# Minibinder variants against urease subunit gamma

The target was urease subunit gamma: MHLMPREQEKLMIVVAADLARRRQARGLKLNFPESVAIISYELIEGARDGRTVADLMSYGTTLLTRDDVMEGVPEMIHDVQIEATFPDGTKLVTVHDPIR

The starting design was a 91-residue minibinder: MNVDFNNEEDIDRAAAVGLEHVRRIARELGYKSVELIRVSPVKVGKYLVIWSIVLIDGEPALVSMVYDKDSDSYELYPVSFEEDVRYDVKN

Computed backbone of the complex, before any changes:
Amino acid sequence: MHLMPREQEKLMIVVAADLARRRQARGLKLNFPESVAIISYELIEGARDGRTVADLMSYGTTLLTRDDVMEGVPEMIHDVQIEATFPDGTKLVTVHDPIR
Amino acid sequence: MNVDFNNEEDIDRAAAVGLEHVRRIARELGYKSVELIRVSPVKVGKYLVIWSIVLIDGEPALVSMVYDKDSDSYELYPVSFEEDVRYDVKN
Repeated sequence: MHLMPREQEKLMIVVAADLARRRQARGLKLNFPESVAIISYELIEGARDGRTVADLMSYGTTLLTRDDVMEGVPEMIHDVQIEATFPDGTKLVTVHDPIR
Repeated sequence: MNVDFNNEEDIDRAAAVGLEHVRRIARELGYKSVELIRVSPVKVGKYLVIWSIVLIDGEPALVSMVYDKDSDSYELYPVSFEEDVRYDVKN
């Protein structure tokens, strides 16, 4: 299979997020990169779905609660910043304090 | 090491250093080669979360290389179906 470089990057995040969701379903608390993977994935998919940047910045704060993650993780994640492809172009999405 | 998270060359250098740590740990575990295929960095404050696909003796693996700018150190998280594998390394 021959994927374009950006498709390979997205596939990484999709796999990482899917595995994180499977661990979450088993009742496990998520570590730092697992939490980042879920947030990143949802923002990337939301952008492809045509949601606005403003909507995604709000949505990004609803994905994980402090109870979903290992102790200390919420305080490590002050900003998650990703470049996402929207139907009308590539834009930067920044979610502040996403884990509440 | 000085890494400006807005500078592509600095990010590439951070990924290369992270890869050397992955290679050293793989060698300690008995593997012979590690080849980097792709990286995808995500900026998280003082952390640079570098998702990487590598080939370890020809077998694909996904590793998160988390660089901490303040301590100039890495936490390496191989993605595993088995729990709680992490390697803490300093540059």

Every structure and binding outcome described here was predicted by computation, and none was measured.

(1) The double mutation L62R/E83D was computed to be neutral relative to the starting design, which remained the current lead. The start had no reliably predicted position on the target. In the variant, Arg62 on binder strand 3 lay against target Leu19, and loop residue Asp83 formed a salt bridge with target Arg23, but these contacts brought no net advantage.

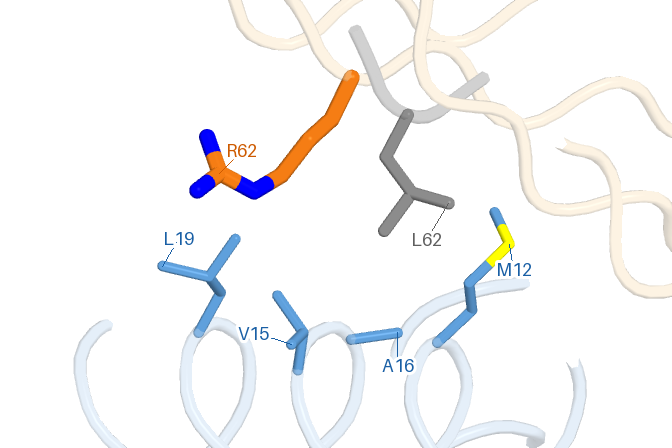
L62R near target Met12, Val15, Ala16 and Leu19, with the old side chain in gray, the new one in orange and target residues in blue. Each close-up shows one of several predicted models, with close polar atoms joined by dashes; the text counts only contacts that most of the models share.

(2) S40T, on binder strand 1, made no appreciable computed difference and was not retained. Threonine keeps the serine hydroxyl and adds a methyl group. It rested against the target's helical residues Glu9, Met12 and Ile13, which suggests that the site had room for the extra carbon but little need of it.

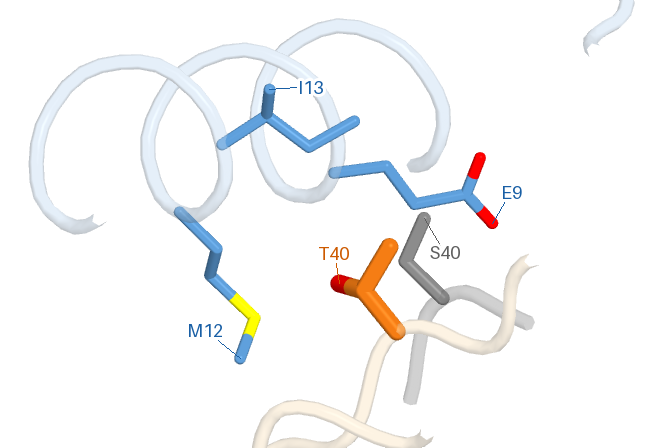
S40T beside target Glu9, Met12 and Ile13.

(3) On strand 4, Y77L was computed to be unfavorable and was set aside. Neither this variant nor the current lead could be placed on the target with confidence, so no contacts explained the cost of exchanging an aromatic ring and its hydroxyl for a smaller aliphatic side chain.

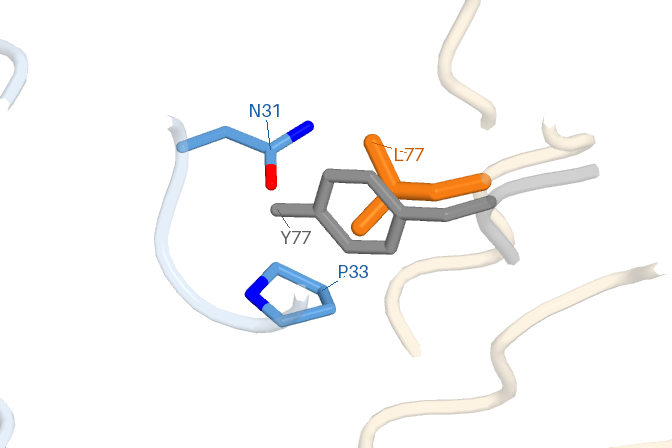
Y77L with target Asn31 and Pro33.

(4) The strand 1 mutation K43R was computed to be neutral, leaving the current lead unchanged. Binder Arg43 preserved the positive charge and formed a main-chain hydrogen bond with the backbone of target strand residue Gln81. Such a bond does not require arginine, which may be why the exchange added nothing.

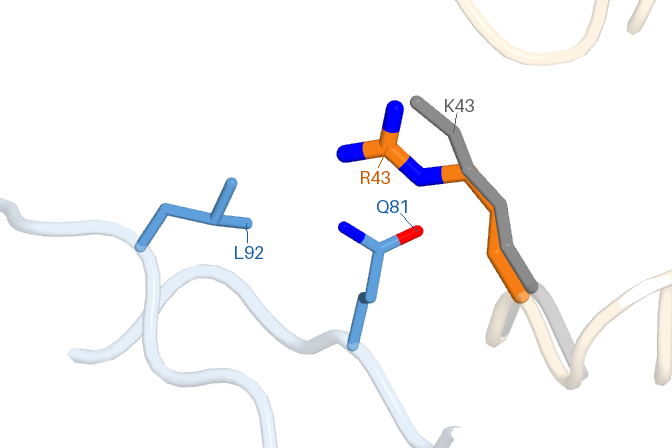
K43R with target Gln81 and Leu92.

(5) V44N, also on strand 1, gave an unfavorable computed result and was dropped. The binding mode was uncertain both before and after the mutation. Asparagine is more polar than valine and less suited to a strand, and either property could have contributed.

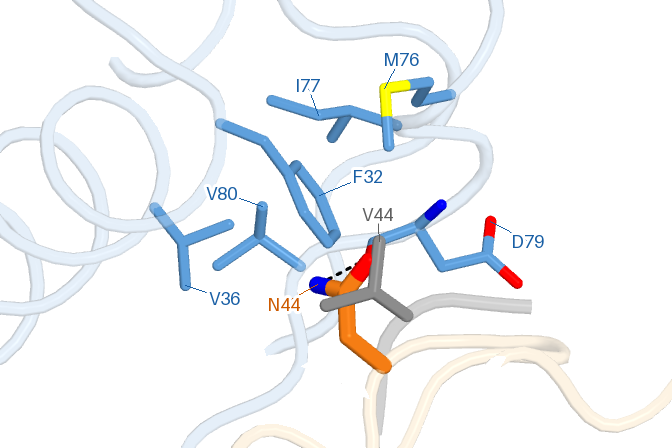
V44N among target Phe32, Val36, Met76, Ile77, Asp79 and Val80.

(6) I53L, on strand 2, was computed to be favorable, and this variant became the current lead. Where the start had lacked a defined placement, binder Leu53 now sat against target Met12. The two isomers are similarly hydrophobic, so the gain probably arose from shape: branching farther from the backbone may have fitted the methionine better.

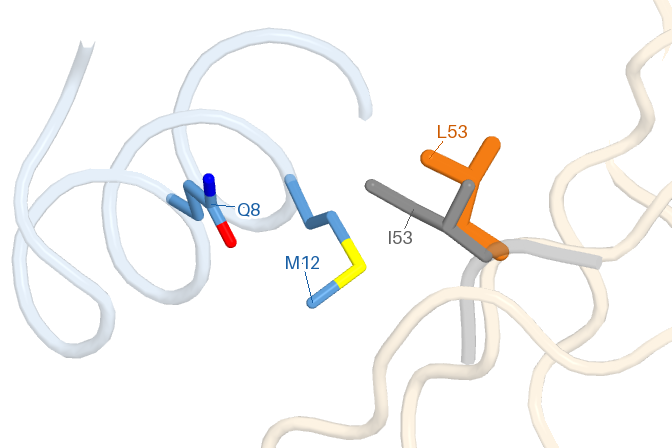
I53L beside target Gln8 and Met12.

(7) With Leu53 in place, K43R was again computed to be neutral and was not kept. Binder Lys43 had both hydrogen-bonded to target Gln81, backbone to backbone, and leaned against that residue. Arg43 kept only the hydrogen bond, consistent with the main chain mattering more than the choice between these basic side chains.

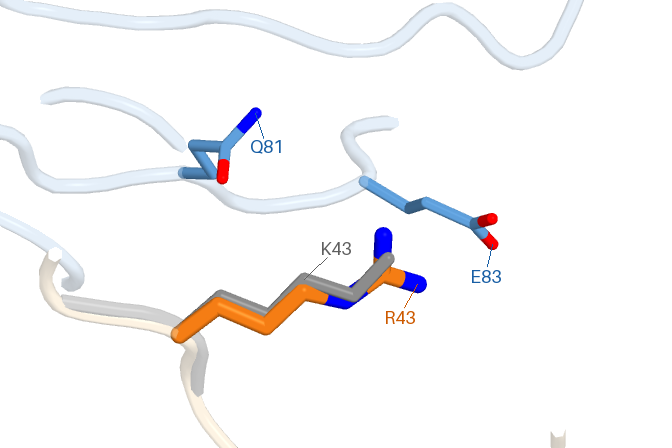
K43R with the target's Gln81 and Glu83.

(8) The computed effect of S52F, on strand 2, was strongly unfavorable, so serine stayed. Binder Ser52 had only grazed target Met12, yet with phenylalanine the complex no longer had a dependable arrangement. So slight a contact did not explain the loss. Because neighboring strand side chains point to opposite faces, the large ring may instead have crowded the binder's own core.

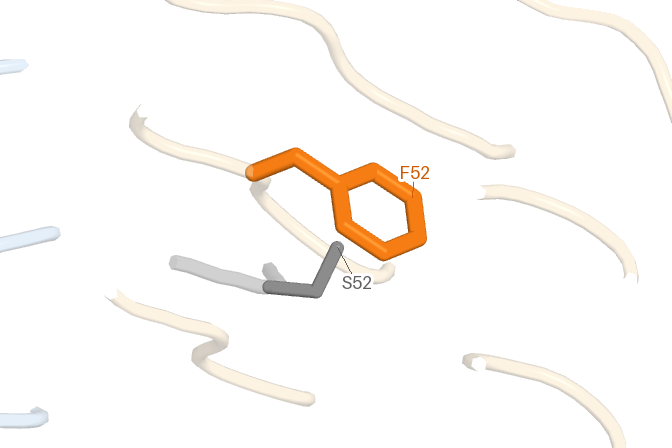
S52F, with no target residue near enough to be drawn.

(9) Tested alone, the loop mutation E83D was computed to be neutral and was not adopted. Binder Glu83 had formed a salt bridge with target Arg26, whereas the shorter Asp83 made no persistent contact. Elsewhere, binder Val49, Leu62 and Val79 gained packing against target Val36, Ala16 and Leu19, respectively, which may have offset the lost ion pair.

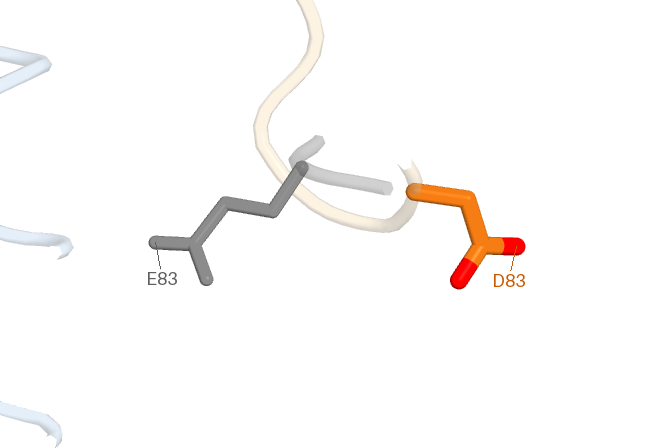
E83D, with the earlier binder superimposed on the new pose and no target residue within drawing distance.

(10) V42N, on strand 1, was computed to be unfavorable, and the current lead stood. Binder Val42 had made a hydrophobic contact with target Val36, and with asparagine the binder's placement became uncertain. An amide is costly to bury without hydrogen-bond partners, a likely drawback against this nonpolar surface.

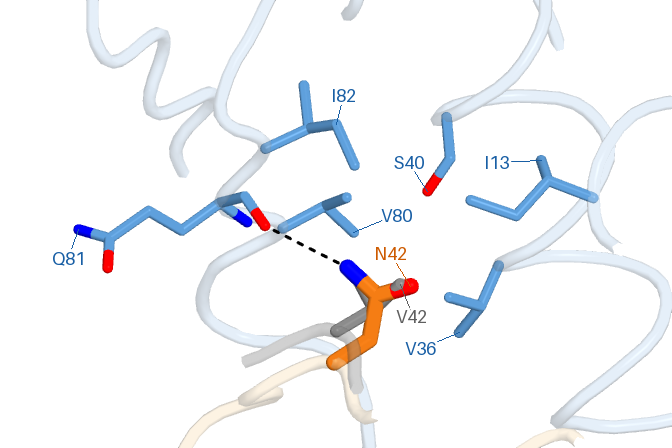
V42N among target Ile13, Val36, Ser40, Val80, Gln81 and Ile82.

(11) The loop mutation F81E was computed to be strongly favorable and joined I53L in the current lead. Binder Phe81 had rested on target Leu19. Glu81 instead lay against target Arg22 and made backbone-mediated hydrogen bonds with Arg23 and Arg26, while binder Leu62 gained contact with target Ala16. An acidic residue plausibly complemented this arginine-rich stretch of helix better than an aromatic ring did.

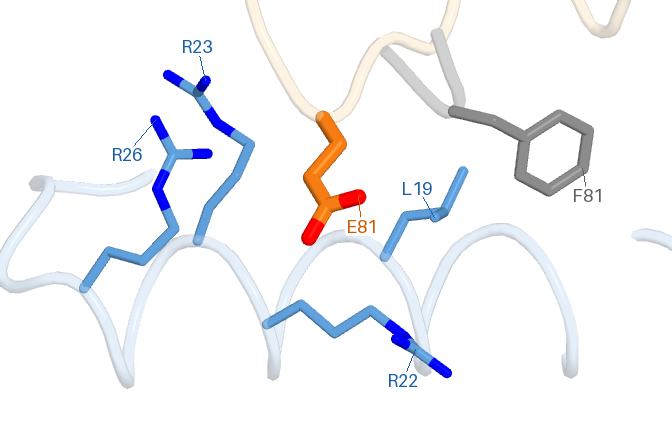
F81E near target Leu19, Arg22, Arg23 and Arg26, with the earlier binder superimposed on the new pose.

(12) On strand 2, W51F had a favorable computed effect and was carried forward. Binder Trp51 had contacted target Ala16, Pro33 and Ala37, and Phe51 kept these partners while adding Met12, Ile13 and Val36. The smaller ring may have let the sheet settle more closely onto the target helices. Nearby, binder Ser40 exchanged packing against target Glu9 for contact with Lys10 and hydrogen bonds to the backbone of Glu9 and Met12. Binder Arg38 lost contact with target Pro5 and Glu9.

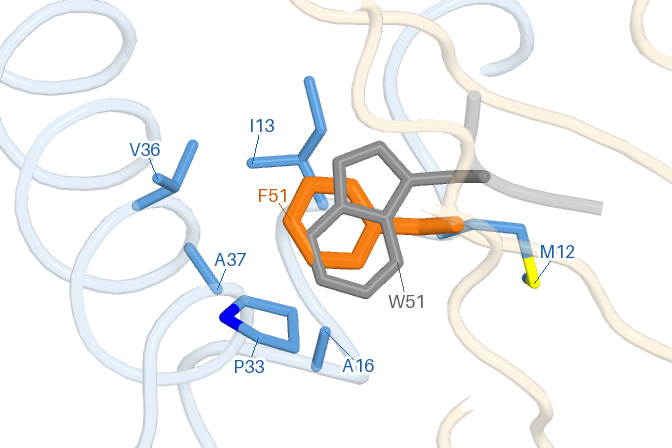
W51F among target Met12, Ile13, Ala16, Pro33, Val36 and Ala37.

(13) V39F, on strand 1, was computed to be neutral and was left out. Like the valine it replaced, binder Phe39 only brushed target Glu9 and Met12. The added hydrophobic bulk apparently was not directed into the interface.

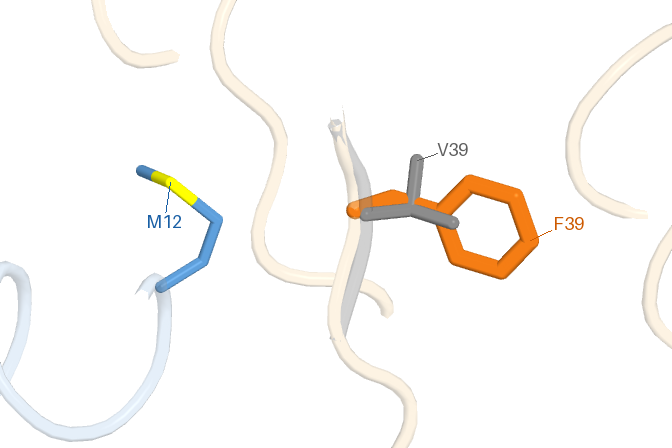
V39F with target Met12.

(14) A neutral result was computed for Y47R on strand 2, and tyrosine was retained. Both side chains lay against target Phe32 and Met76, suggesting that the aliphatic stem of arginine could stand in for the ring. Binder Gly45 gained a main-chain hydrogen bond with the backbone of target Asp79, while binder Val66 lost contact with target Pro33.

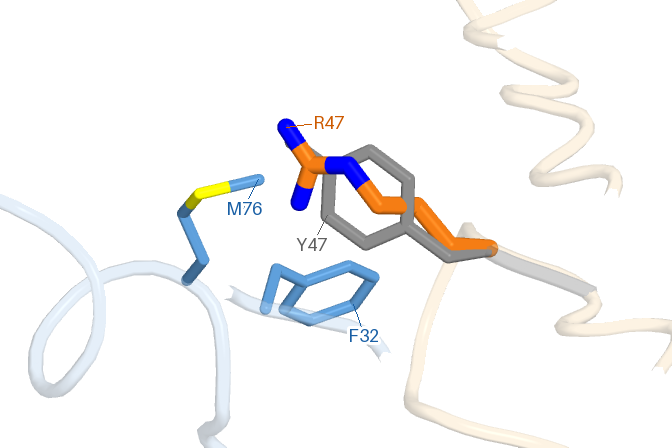
Y47R beside target Phe32 and Met76.

(15) The charge reversal E82K was computed to be neutral and did not enter the current lead. Binder loop residue Glu82 had formed a salt bridge with target Arg26, whereas Lys82 had no consistent partner. That ion pair therefore appeared dispensable, perhaps because neighboring acidic residues still complemented the target's arginines.

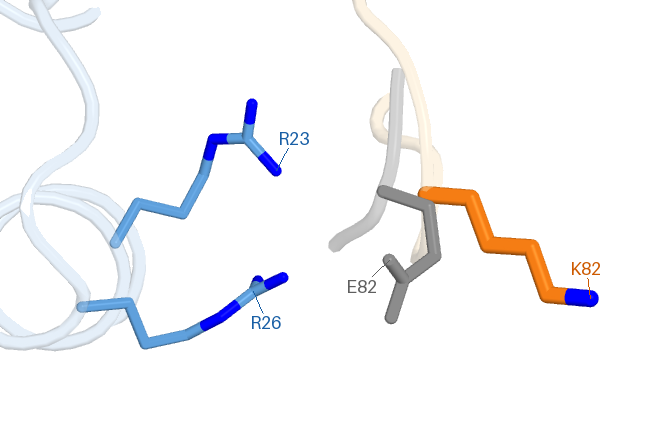
E82K with target Arg23 and Arg26.

(16) V39Y, on strand 1, left the computed outcome essentially unchanged, and valine was kept. Binder Tyr39 had the same marginal contact with target Glu9 and Met12 as valine and phenylalanine. Neither a ring nor an added hydroxyl seemed to matter here.

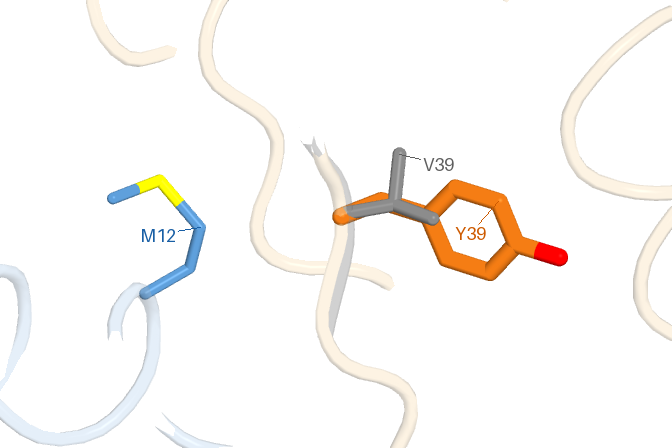
V39Y with target Met12.

(17) The pair E75M/V79M was computed to be favorable, making this variant the current lead. On binder strand 4, Glu75 had scarcely reached target Met76, whereas Met75 packed against both Phe32 and Met76. In the following loop, Val79 had skimmed target Leu19, whereas Met79 engaged Ala16 and Glu34. Binder Glu81 renewed its contact with target Arg22, and binder Val49 and Val66 lost contact with target Pro33. Long, flexible nonpolar side chains probably filled the interface better, although neither mutation was tested alone and the gain could not be assigned to one of them.

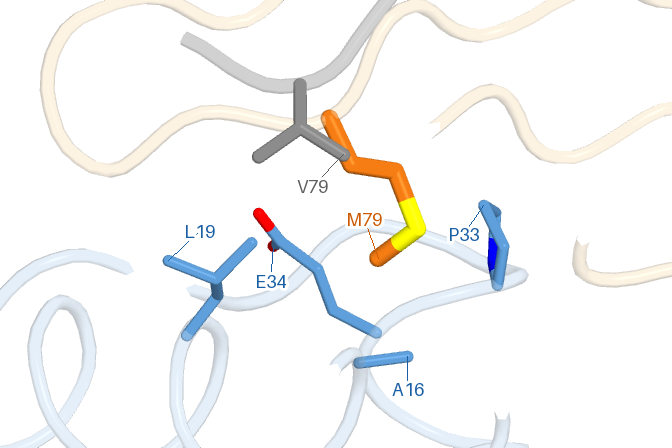
V79M among target Ala16, Leu19, Pro33 and Glu34.

The best design overall was variant 17, which carried W51F/I53L/E75M/V79M/F81E. It was computed to be far more favorable than the start, and its interface was predicted with confidence.

Its sequence was: MNVDFNNEEDIDRAAAVGLEHVRRIARELGYKSVELIRVSPVKVGKYLVIFSLVLIDGEPALVSMVYDKDSDSYMLYPMSEEEDVRYDVKN

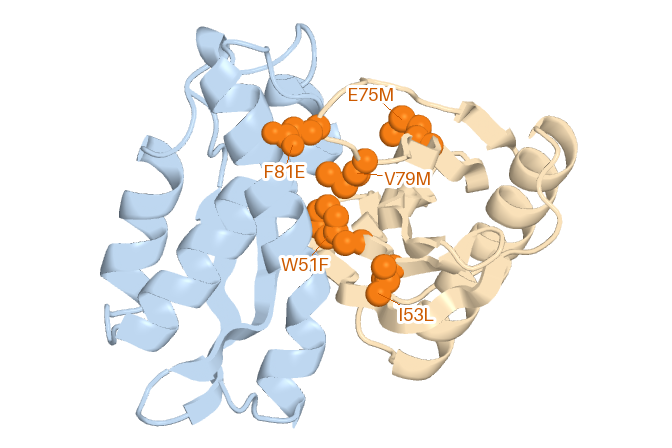
The final complex, with the target in pale blue, the binder in pale orange and side chains that differ from the start as orange spheres.

Taken together, the predictions favored a binder that laid a largely nonpolar sheet across the target's helices. At the center, phenylalanine was preferred to tryptophan at binder position 51, where it spanned target Met12, Ile13, Ala16, Pro33, Val36 and Ala37. Leucine was preferred to isoleucine at position 53, against target Met12, and binder Leu62 extended the contact to target Val15, Ala16 and Leu19. Binder Val42, Val44, Tyr47, Val49 and Val66 covered the hydrophobic surface around target Phe32, Val36 and Met76. Methionines at binder positions 75 and 79 were favored as a pair.

Polar contacts bordered this core. The predictions strongly favored glutamate over phenylalanine at binder position 81, facing target Arg22, Arg23 and Arg26, whereas the salt bridge from either position 82 or 83 could be lost without a net penalty. Binder Arg38 and Ser40 hydrogen-bonded to the target's helical backbone, and the main chain of binder Lys43 and Gly45 engaged target strand residues Gln81 and Asp79.

The predictions disfavored asparagine in place of binder Val42 or Val44, leucine in place of Tyr77, which lay against target Asn31 and Pro33 in the final model, and especially a bulky phenylalanine in place of Ser52. Aromatic residues at position 39 offered nothing, suggesting that added hydrophobic surface was useful only where it faced the target and fitted its shape.